Researcher: The surface this antibody Fv covers is mostly loops, with stretches of strand and a short helix. It belongs to a CDGSH-type iron sulfur-containing domain.

The target sequence is: MAEETVKITVRPNGPLRVEGAIHLVDADGQEWDLTGKPAVSLCRCGASEKRPFCDGAHNRVGFQCMTSPGNLT

The starting Fv is: VH: QVQLVQSGAEVKKPGSSVKVSCKASGYTSTSYDFSWVRQAPGQGLEWIGGIGSKYGLPNYNAKFQGRVTITVDKSTTTAYMELSSLRSEDTAVYFCAREEVDYYEIGLDVWGQGTTVTVSS VL: DIQMTQSPSSLSASVGDRVTITCKASQSVYDDLAWYQQKPGKAPKFLIYAAKYLYSGVPDRFSGSGSGTDFTLTISSLQPEDFATYFCQQIFSSPYTFGQGTKLEIK

Predicted structure:
């Protein structure tokens, strides 16, 4: 059997795009029902009205974050 | 079942303002978003702006910035769009729609019936 | 602003035909692309989200593909009720622009 892996893409000036099956839980261990959702976008800008999910607020607040693996050191 | 019901048709003179309402029913949450989209006769769709229902943070197409105000009344689950300094090219059908942002089903999945605004002398 | 350009602007096809409509973005929108169907005098209906996933209740003869700048909507076997105008919309960057539309006429 092939192992399915989750792909997370860091979008420039935007969210974390998550493709694949995940468990997303809050601090009390309660899980969001992501049944039938093949992908989700998670807020990085802190301004989404639907946190932890992206709602496009990164564009509204002019969020700036360009990063790549070569820039982590 | 979510439904969006808009206010009735408007006939306006140039230079005046119009305020269109969009009442949502079937919602049980304050965590939903509205968008406003217009369609001039025989033309395509144009995104005007949107607003989140929870924190009231509007987002406008710069083309309409300064002429448009989008608000939401949480107590009645009603969104409003007011467009000022009307011109003849503002003649269009104005739609409200729900922005589907829950769990990243991004798109306008529920639409109101549309409100015809006619701007003429 | 990101421009969305659809091709063709209109087409005619017969019931049972396979129809393909394209949408090009002026810059990458990743997979933040939606498709809508609109019949005359009606509000648009949501068809496809994230470029390729069918919205609830949409017949499986509809499919979407593409990412980045080039996207397609396909109807695998055209039905009489598919006579409509189809719009793409990018939801990557405000303003969330639509394509100009593709009018599908059924012979």
């Amino acid at each position: 059997m092939a192992e399915e892996t989750v792909k997370i893409t860091v979008r420039p000036n935007g969210p974390l795009r998550v493709e694949g099956a995940i468990h997303l839980v809050d601090a009390d261990g309660q899980e969001w029902d992501l049944t039938g959702k093949p992908a989700v976008s998670l807020c990085r800008c802190g301004a989404s009205e639907k946190r932890p999910f992206c709602d496009g607020a990164h564009n509204r607040v002019g969020f700036q974050c360009m990063t790549s693996p070569g820039n982590l050191t | 079942q979510v439904q969006l019901v808009q206010s009735g048709a408007e006939v306006k003179k140039p230079g005046s303002s119009v305020k269109v309402s969009c009442k949502a029913s079937g919602y049980t949450s304050t965590s939903y978003d509205f968008s406003w989209v217009r369609q001039a006769p025989g033309q395509g769709l144009e995104w005007i702006g949107g607003i989140g229902s929870k924190y009231g943070l509007p987002n406008y197409n710069a083309k309409f910035q300064g002429r448009v105000t989008i608000t939401v009344d949480k107590s009645t689950t009603t969104a409003y769009m007011e467009l000022s300094s009307l011109r003849s090219e503002d003649t269009a059908v104005y739609f409200c729609a729900r922005e589907e942002v829950d769990y990243y089903e991004i798109g306008l999945d529920v639409w109101g019936q549309g409100t015809t605004v006619t701007v003429s002398s | 602003d990101i421009q969305m350009t659809q091709s063709p602007s209109s087409l005619s096809a017969s019931v049972g035909d396979r129809v393909t409509i394209t949408c090009k973005a002026s810059q990458s929108v990743y997979d933040d692309l939606a498709w809508y169907q609109q019949k005359p005098g009606k509000a648009p209906k949501f068809l496809i989200y994230a470029a390729k996933y069918l919205y609830s209740g949409v017949p499986d003869r509809f499919s979407g593909s593409g990412s980045g700048t080039d996207f397609t909507l396909t109807i695998s076997s055209l039905q009489p009720e598919d006579f409509a105008t189809y719009f793409c919309q990018q939801i990557f960057s405000s303003p969330y622009t639509f394509g100009q539309g593709t009018k599908l006429e059924i012979k």

Modeller: Every structure and shift in binding here is computed rather than measured. Numbering runs sequentially along each chain, not by an antibody scheme. Each round builds on the running best, and only gains carry forward.

Researcher: What does heavy-chain Y55R+N59W+V101E with light-chain D32K do?

Modeller: It gives a predicted loss. Neither this variant nor the start can be placed reliably on the target, so contacts cannot explain it.

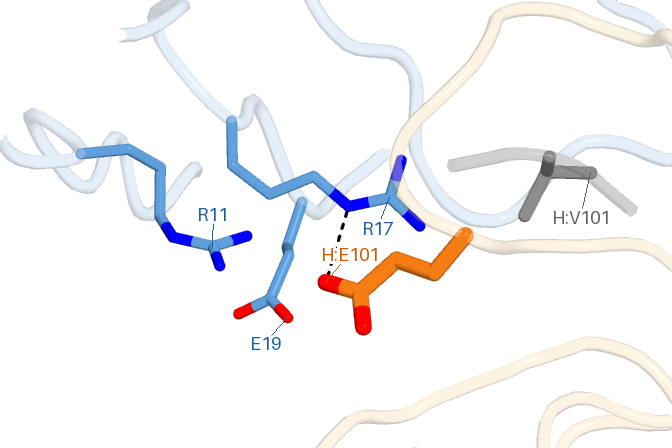
Heavy-chain V101E near target R11, R17 and E19, with the old binder laid onto the new pose, the old side chain gray, the new orange and target residues blue. Throughout, dashed lines are the polar contacts of just the one model drawn; only those that persist from model to model count as bonds in the text.

Researcher: And heavy-chain Y103H+Y104V, in CDR-H3?

Modeller: Predicted binding is about the same. The placement remains uncertain, so this says little about either tyrosine.

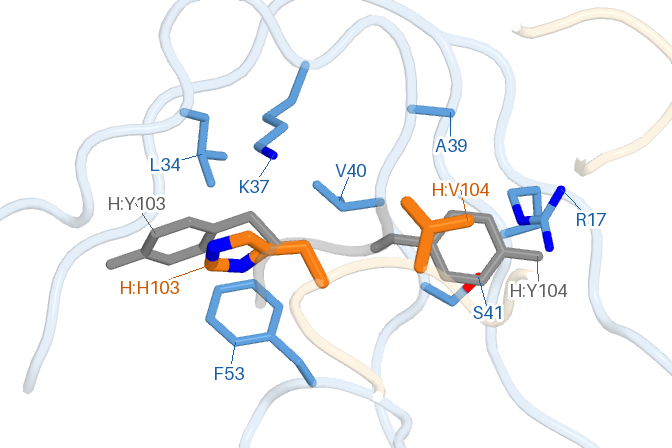
Heavy-chain Y103H+Y104V near target L34, K37, V40 and F53.

Researcher: What about heavy-chain P58K+V101T?

Modeller: A large predicted gain makes this the running best. The complex now has a credible arrangement, with the CDR-H2 lysine grazing target R60 and the CDR-H3 threonine grazing target K50. Such faint contacts hardly explain the gain; either change might help its loop adopt a suitable shape.

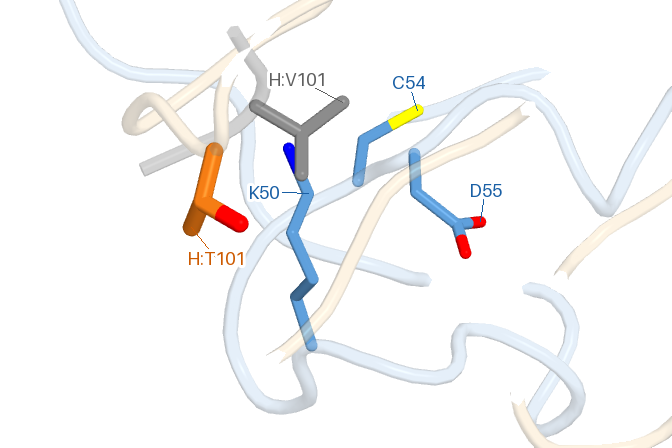
Heavy-chain V101T near target K50, C54 and D55.

Researcher: Next, heavy-chain D33Y+K58T+D102E with light-chain K52S?

Modeller: Predicted binding is stronger, and all four carry forward. In CDR-H1, heavy-chain D33 forms a salt bridge with target R60 but sits near the target's acidic E49 and D55. Tyrosine rests against that arginine without the repulsion, a plausible benefit, though not isolated here. Heavy-chain E102 gives up the aspartate's salt bridge to target K37, while heavy-chain T58 and light-chain S52 make little or no contact.

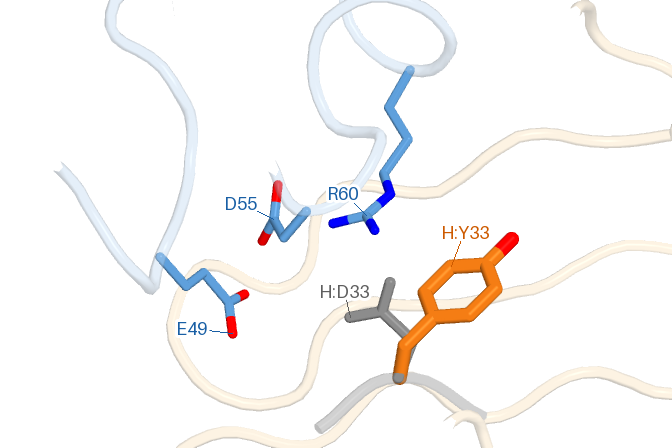
Heavy-chain D33Y near target E49, D55 and R60.

Researcher: How does heavy-chain Y33D+E102L+Y104F+I106P fare?

Modeller: It brings a predicted loss. The aspartate is back beside like charges, and CDR-H3 contacts shift: heavy-chain 104 moves from target R17, P38 and A39 to L34, K37 and V40, and heavy-chain Y103 loses its hydrogen bond to the target D33 backbone. Repulsion or a loop reshaped by proline could be responsible.

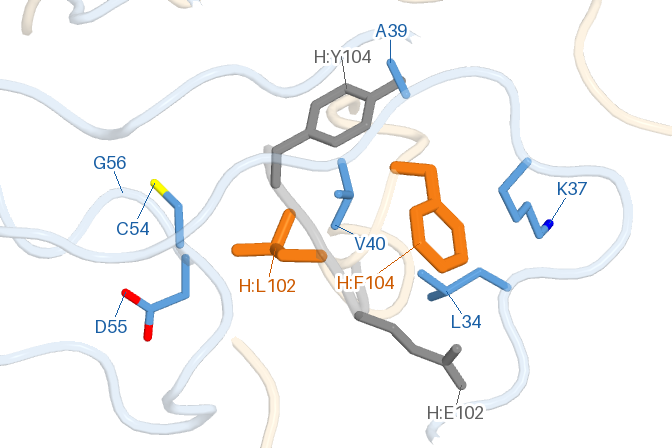
Heavy-chain Y104F+E102L near target L34, K37, V40 and C54, with the old binder laid onto the new pose.

Researcher: And heavy-chain S31Y+L57Y+E102L+Y103L?

Modeller: Predicted binding is far weaker, with no dependable placement. In the running best, heavy-chain Y103 lies against target L34, K37, V40 and F53, heavy-chain S31 hydrogen-bonds to target E49, and heavy-chain L57 contacts target R60 and V61. Leucine may fill the aromatic site poorly, or the new tyrosines may crowd their neighbours.

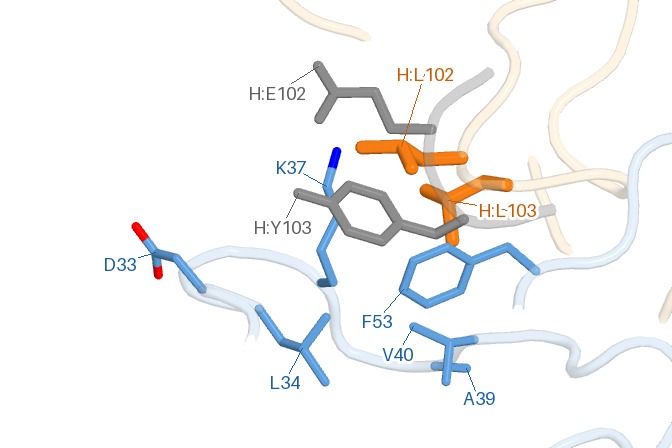
Heavy-chain Y103L+E102L near target L34, K37, V40 and F53.

Researcher: What comes of heavy-chain S53K+Y55Q+N59E with light-chain S94H?

Modeller: A large predicted loss. Heavy-chain Y55 in CDR-H2 lies against target E49 and R51 and hydrogen-bonds to both. Glutamine keeps target E49 and reaches the A47 backbone but lets go of R51. That may matter, although the other changes could contribute despite keeping their contacts.

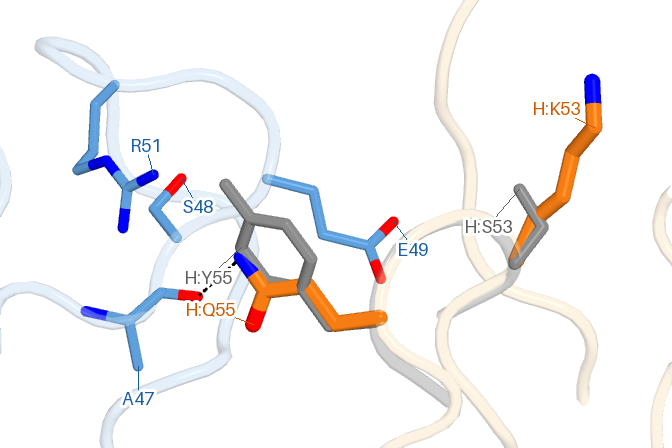
Heavy-chain Y55Q+S53K near target A47, E49 and R51.

Researcher: Then heavy-chain Y103W with light-chain D31W+Y53F+F92D?

Modeller: Predicted binding is much weaker. The bulkier heavy-chain W103 loses target V40 and the hydrogen bonds to the D33 and S41 backbones. In CDR-L1, light-chain W31 gives up salt bridges to target R11 and R17. Light-chain D92 gains a bridge to R11 but sacrifices contact with target P12 and N59. Any of these could contribute.

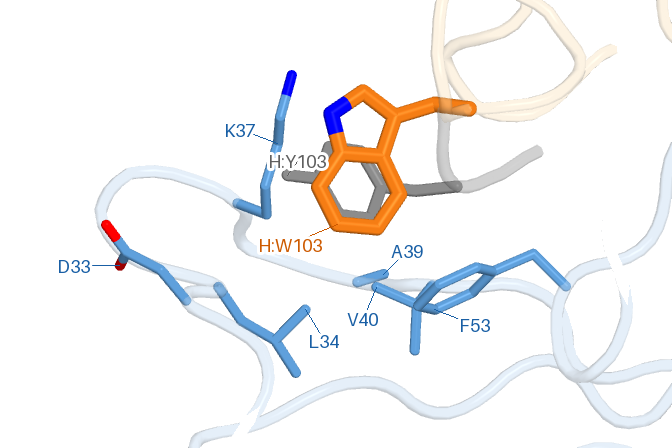
Heavy-chain Y103W near target D33, L34, K37, V40 and F53.

Researcher: What about heavy-chain E102L+Y104F alone?

Modeller: Predicted binding is essentially unchanged, so the running best stays. Phenylalanine covers target R17, P38 and A39 as tyrosine does, suggesting the hydroxyl is dispensable, and leucine only skims the target. This points to heavy-chain Y33D, I106P or both behind the earlier loss involving this pair.

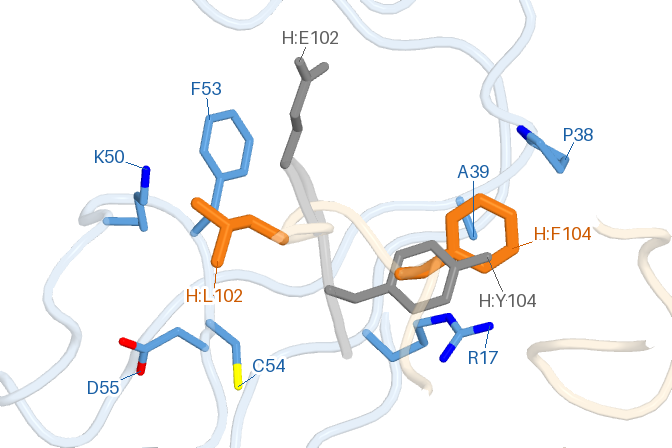
Heavy-chain Y104F+E102L near target R17, P38, A39, K50 and F53.

Researcher: And heavy-chain T101P with light-chain S93T?

Modeller: The predicted loss is large. Both changed residues keep their contacts, but heavy-chain E105 leaves target D55 and G56, and light-chain S94 leaves target N59. The cost may be indirect, through loop shape, and cannot be assigned to either change.

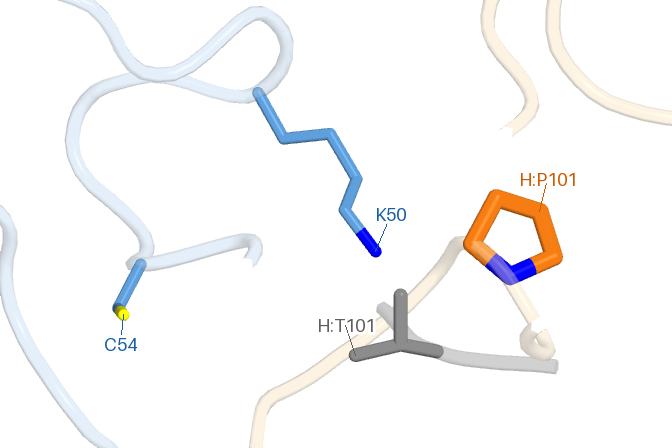
Heavy-chain T101P near target K50 and C54.

Researcher: How about heavy-chain Y32T+G52S+G56Y with light-chain D31I?

Modeller: Predicted binding is far weaker, and the placement becomes uncertain. Isoleucine cannot make light-chain D31's salt bridges to target R11 and R17. Both CDR-H2 glycines lie near target E49, where added side chains might crowd the interface or strain the loop.

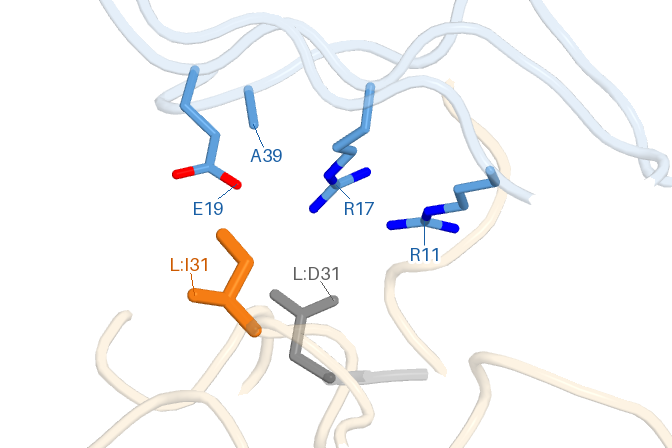
Light-chain D31I near target R11, R17 and E19.

Researcher: What does heavy-chain G52F+Y103F give?

Modeller: A large predicted loss, with no reliable arrangement. Heavy-chain 103 loses the hydroxyl that can bond to the target D33 backbone, while heavy-chain 52 gains a whole ring near target E49 and R60. Crowding seems the likelier cause, but the changes are not separated.

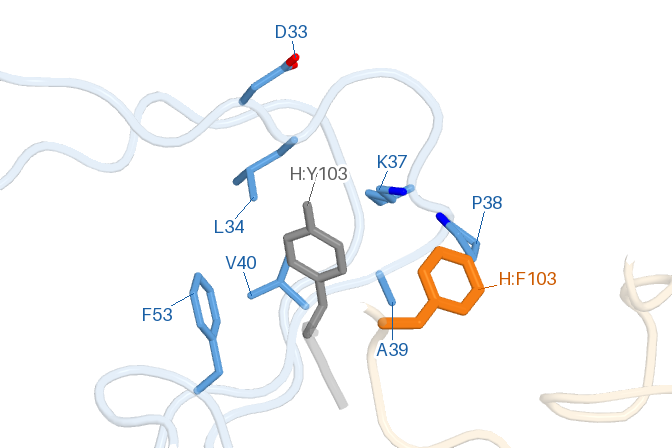
Heavy-chain Y103F near target D33, L34, K37 and F53, with the variant laid onto the earlier design's pose.

Researcher: And heavy-chain E102L+Y104F+I106R?

Modeller: This is a predicted gain and becomes the running best. Since the first two changes together are neutral, heavy-chain I106R appears to make the difference. The arginine only brushes target G56 and H58, where isoleucine has no steady contact. However, heavy-chain E105 now forms a salt bridge with target K37 and heavy-chain F104 adds target V40, so arginine may reposition the loop. Heavy-chain Y103 loses its bond to target D33, which thus seems dispensable.

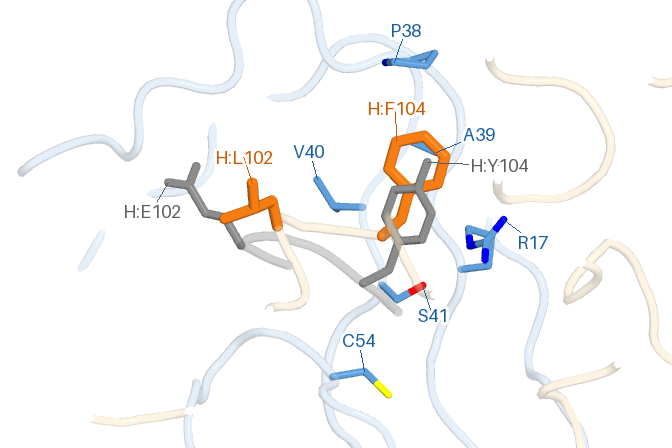
Heavy-chain Y104F+E102L near target R17, P38, A39 and V40.

Researcher: Next, heavy-chain Y55N+T58Q+T101K with light-chain D31E?

Modeller: Predicted binding is weaker. Heavy-chain N55 loses target R51, as glutamine does there, and heavy-chain K101 loses contact with target D55. Light-chain E31 keeps the bridge to target R11 but loses R17 and approaches the acidic E19, suggesting that length matters alongside charge.

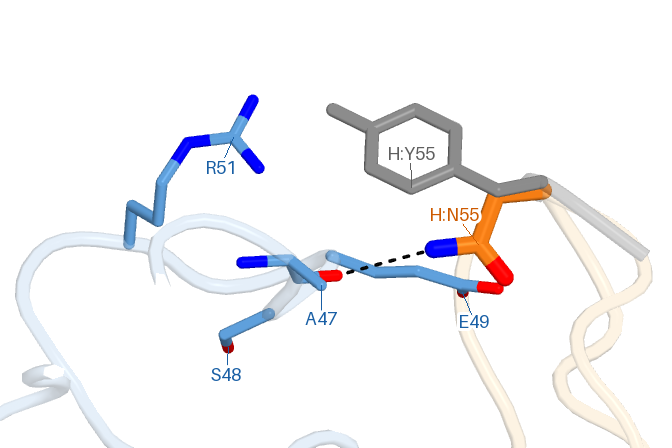
Heavy-chain Y55N near target A47, E49 and R51.

Researcher: What about heavy-chain L57R+N59K+E100G+F104T?

Modeller: It produces a large predicted loss and no trustworthy placement. The first two changes put positive charges where the running best touches target R60, inviting repulsion. The others remove a salt bridge to target K50 and the ring covering target R17, P38, A39 and V40. Their shares are unknown.

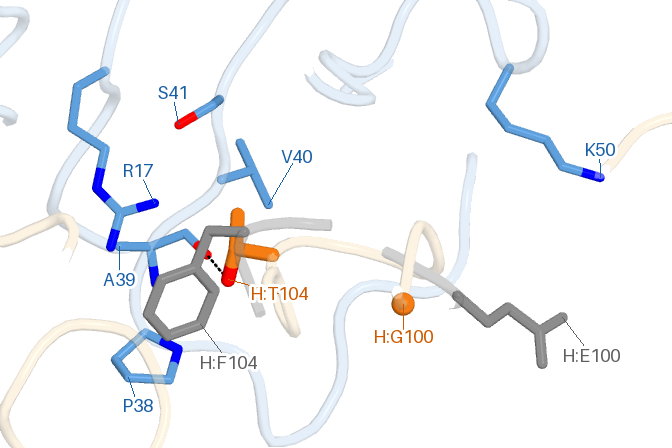
Heavy-chain F104T+E100G near target R17, P38, V40 and K50.

Researcher: And heavy-chain G52K+L57F with light-chain D31P?

Modeller: Predicted binding is much weaker, and the complex is poorly defined. Proline cannot pair with target R11 and R17 as aspartate does, while both heavy-chain changes add bulk near target R60. Every replacement of heavy-chain G52 so far accompanies a large loss, though never as the sole change.

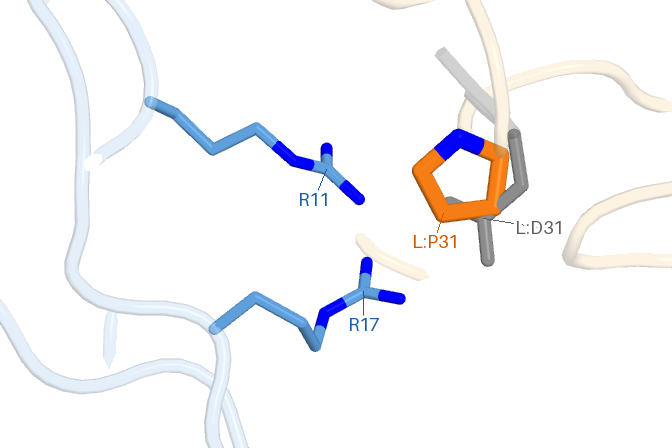
Light-chain D31P near target R11 and R17, with the variant laid onto the earlier design's pose.

Researcher: How does heavy-chain Y33P+R106G do?

Modeller: The result is a predicted loss. Proline still touches target R60, but glycine makes no lasting contact, and heavy-chain E105 loses its bridge to target K37. That fits a supporting role for heavy-chain R106, without excluding a cost from proline.

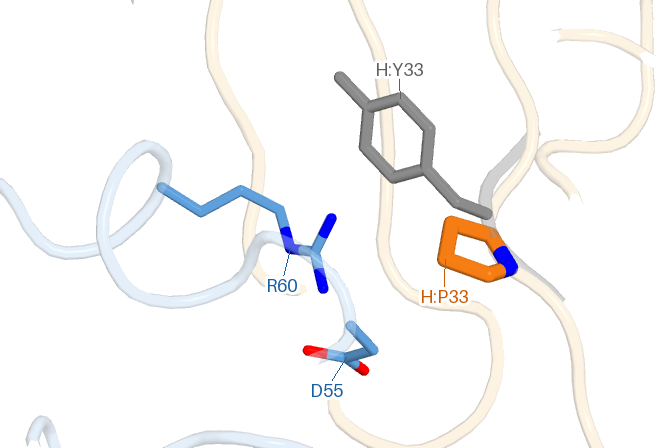
Heavy-chain Y33P near target D55 and R60.

Researcher: What about heavy-chain E100N+T101P with light-chain I91N+S94D?

Modeller: Predicted binding holds about level, leaving the running best in place. Heavy-chain N100 replaces the salt bridge to target K50 with a hydrogen bond, heavy-chain P101 still contacts target D55, and light-chain D94 still contacts target N59. Proline at heavy-chain 101 therefore seems tolerable in some settings.

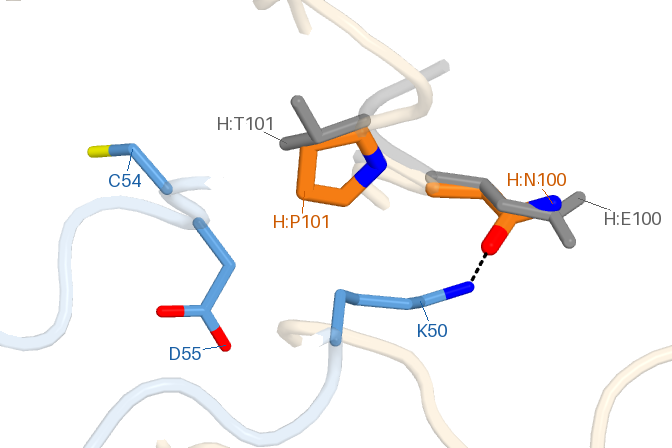
Heavy-chain T101P+E100N near target K50, C54 and D55.

Researcher: Which design is best overall?

Modeller: The one carrying heavy-chain D33Y+P58T+V101T+D102L+Y104F+I106R and light-chain K52S. Its predicted binding is far stronger than the start's, and its interface is modelled with confidence.

Its sequence is: VH: QVQLVQSGAEVKKPGSSVKVSCKASGYTSTSYYFSWVRQAPGQGLEWIGGIGSKYGLTNYNAKFQGRVTITVDKSTTTAYMELSSLRSEDTAVYFCAREETLYFERGLDVWGQGTTVTVSS VL: DIQMTQSPSSLSASVGDRVTITCKASQSVYDDLAWYQQKPGKAPKFLIYAASYLYSGVPDRFSGSGSGTDFTLTISSLQPEDFATYFCQQIFSSPYTFGQGTKLEIK

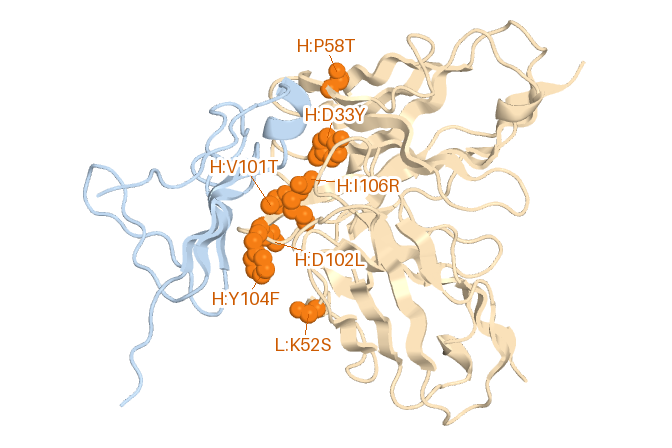
The whole final complex, with the target pale blue, the binder pale orange and side chains that differ from the start as orange spheres.

Researcher: So what does this target want from a binder?

Modeller: The predictions favor aromatic rings in CDR-H3: heavy-chain Y103 against target L34, K37, V40 and F53, and phenylalanine or tyrosine at heavy-chain 104 over target R17, P38 and A39. They favor acids facing basic residues: light-chain D31 and D32 at target R11 and R17, and heavy-chain E105 at target K37, apparently supported by heavy-chain R106. At heavy-chain 100, a neutral hydrogen-bonding partner for target K50 may serve as well as glutamate.

Target R60 has acidic neighbours and seems to prefer uncharged partners, here heavy-chain Y33, L57 and N59. Heavy-chain S31 and Y55 hydrogen-bond to target E49, with the tyrosine also reaching R51, while light-chain F92, S94 and Y96 surround target N59.

The predictions argue against enlarging heavy-chain G52, replacing heavy-chain Y55, heavy-chain Y103 or light-chain D31, and placing an acid at heavy-chain 33 or bases at heavy-chain 57 and 59. These cautions are inferred from combined changes.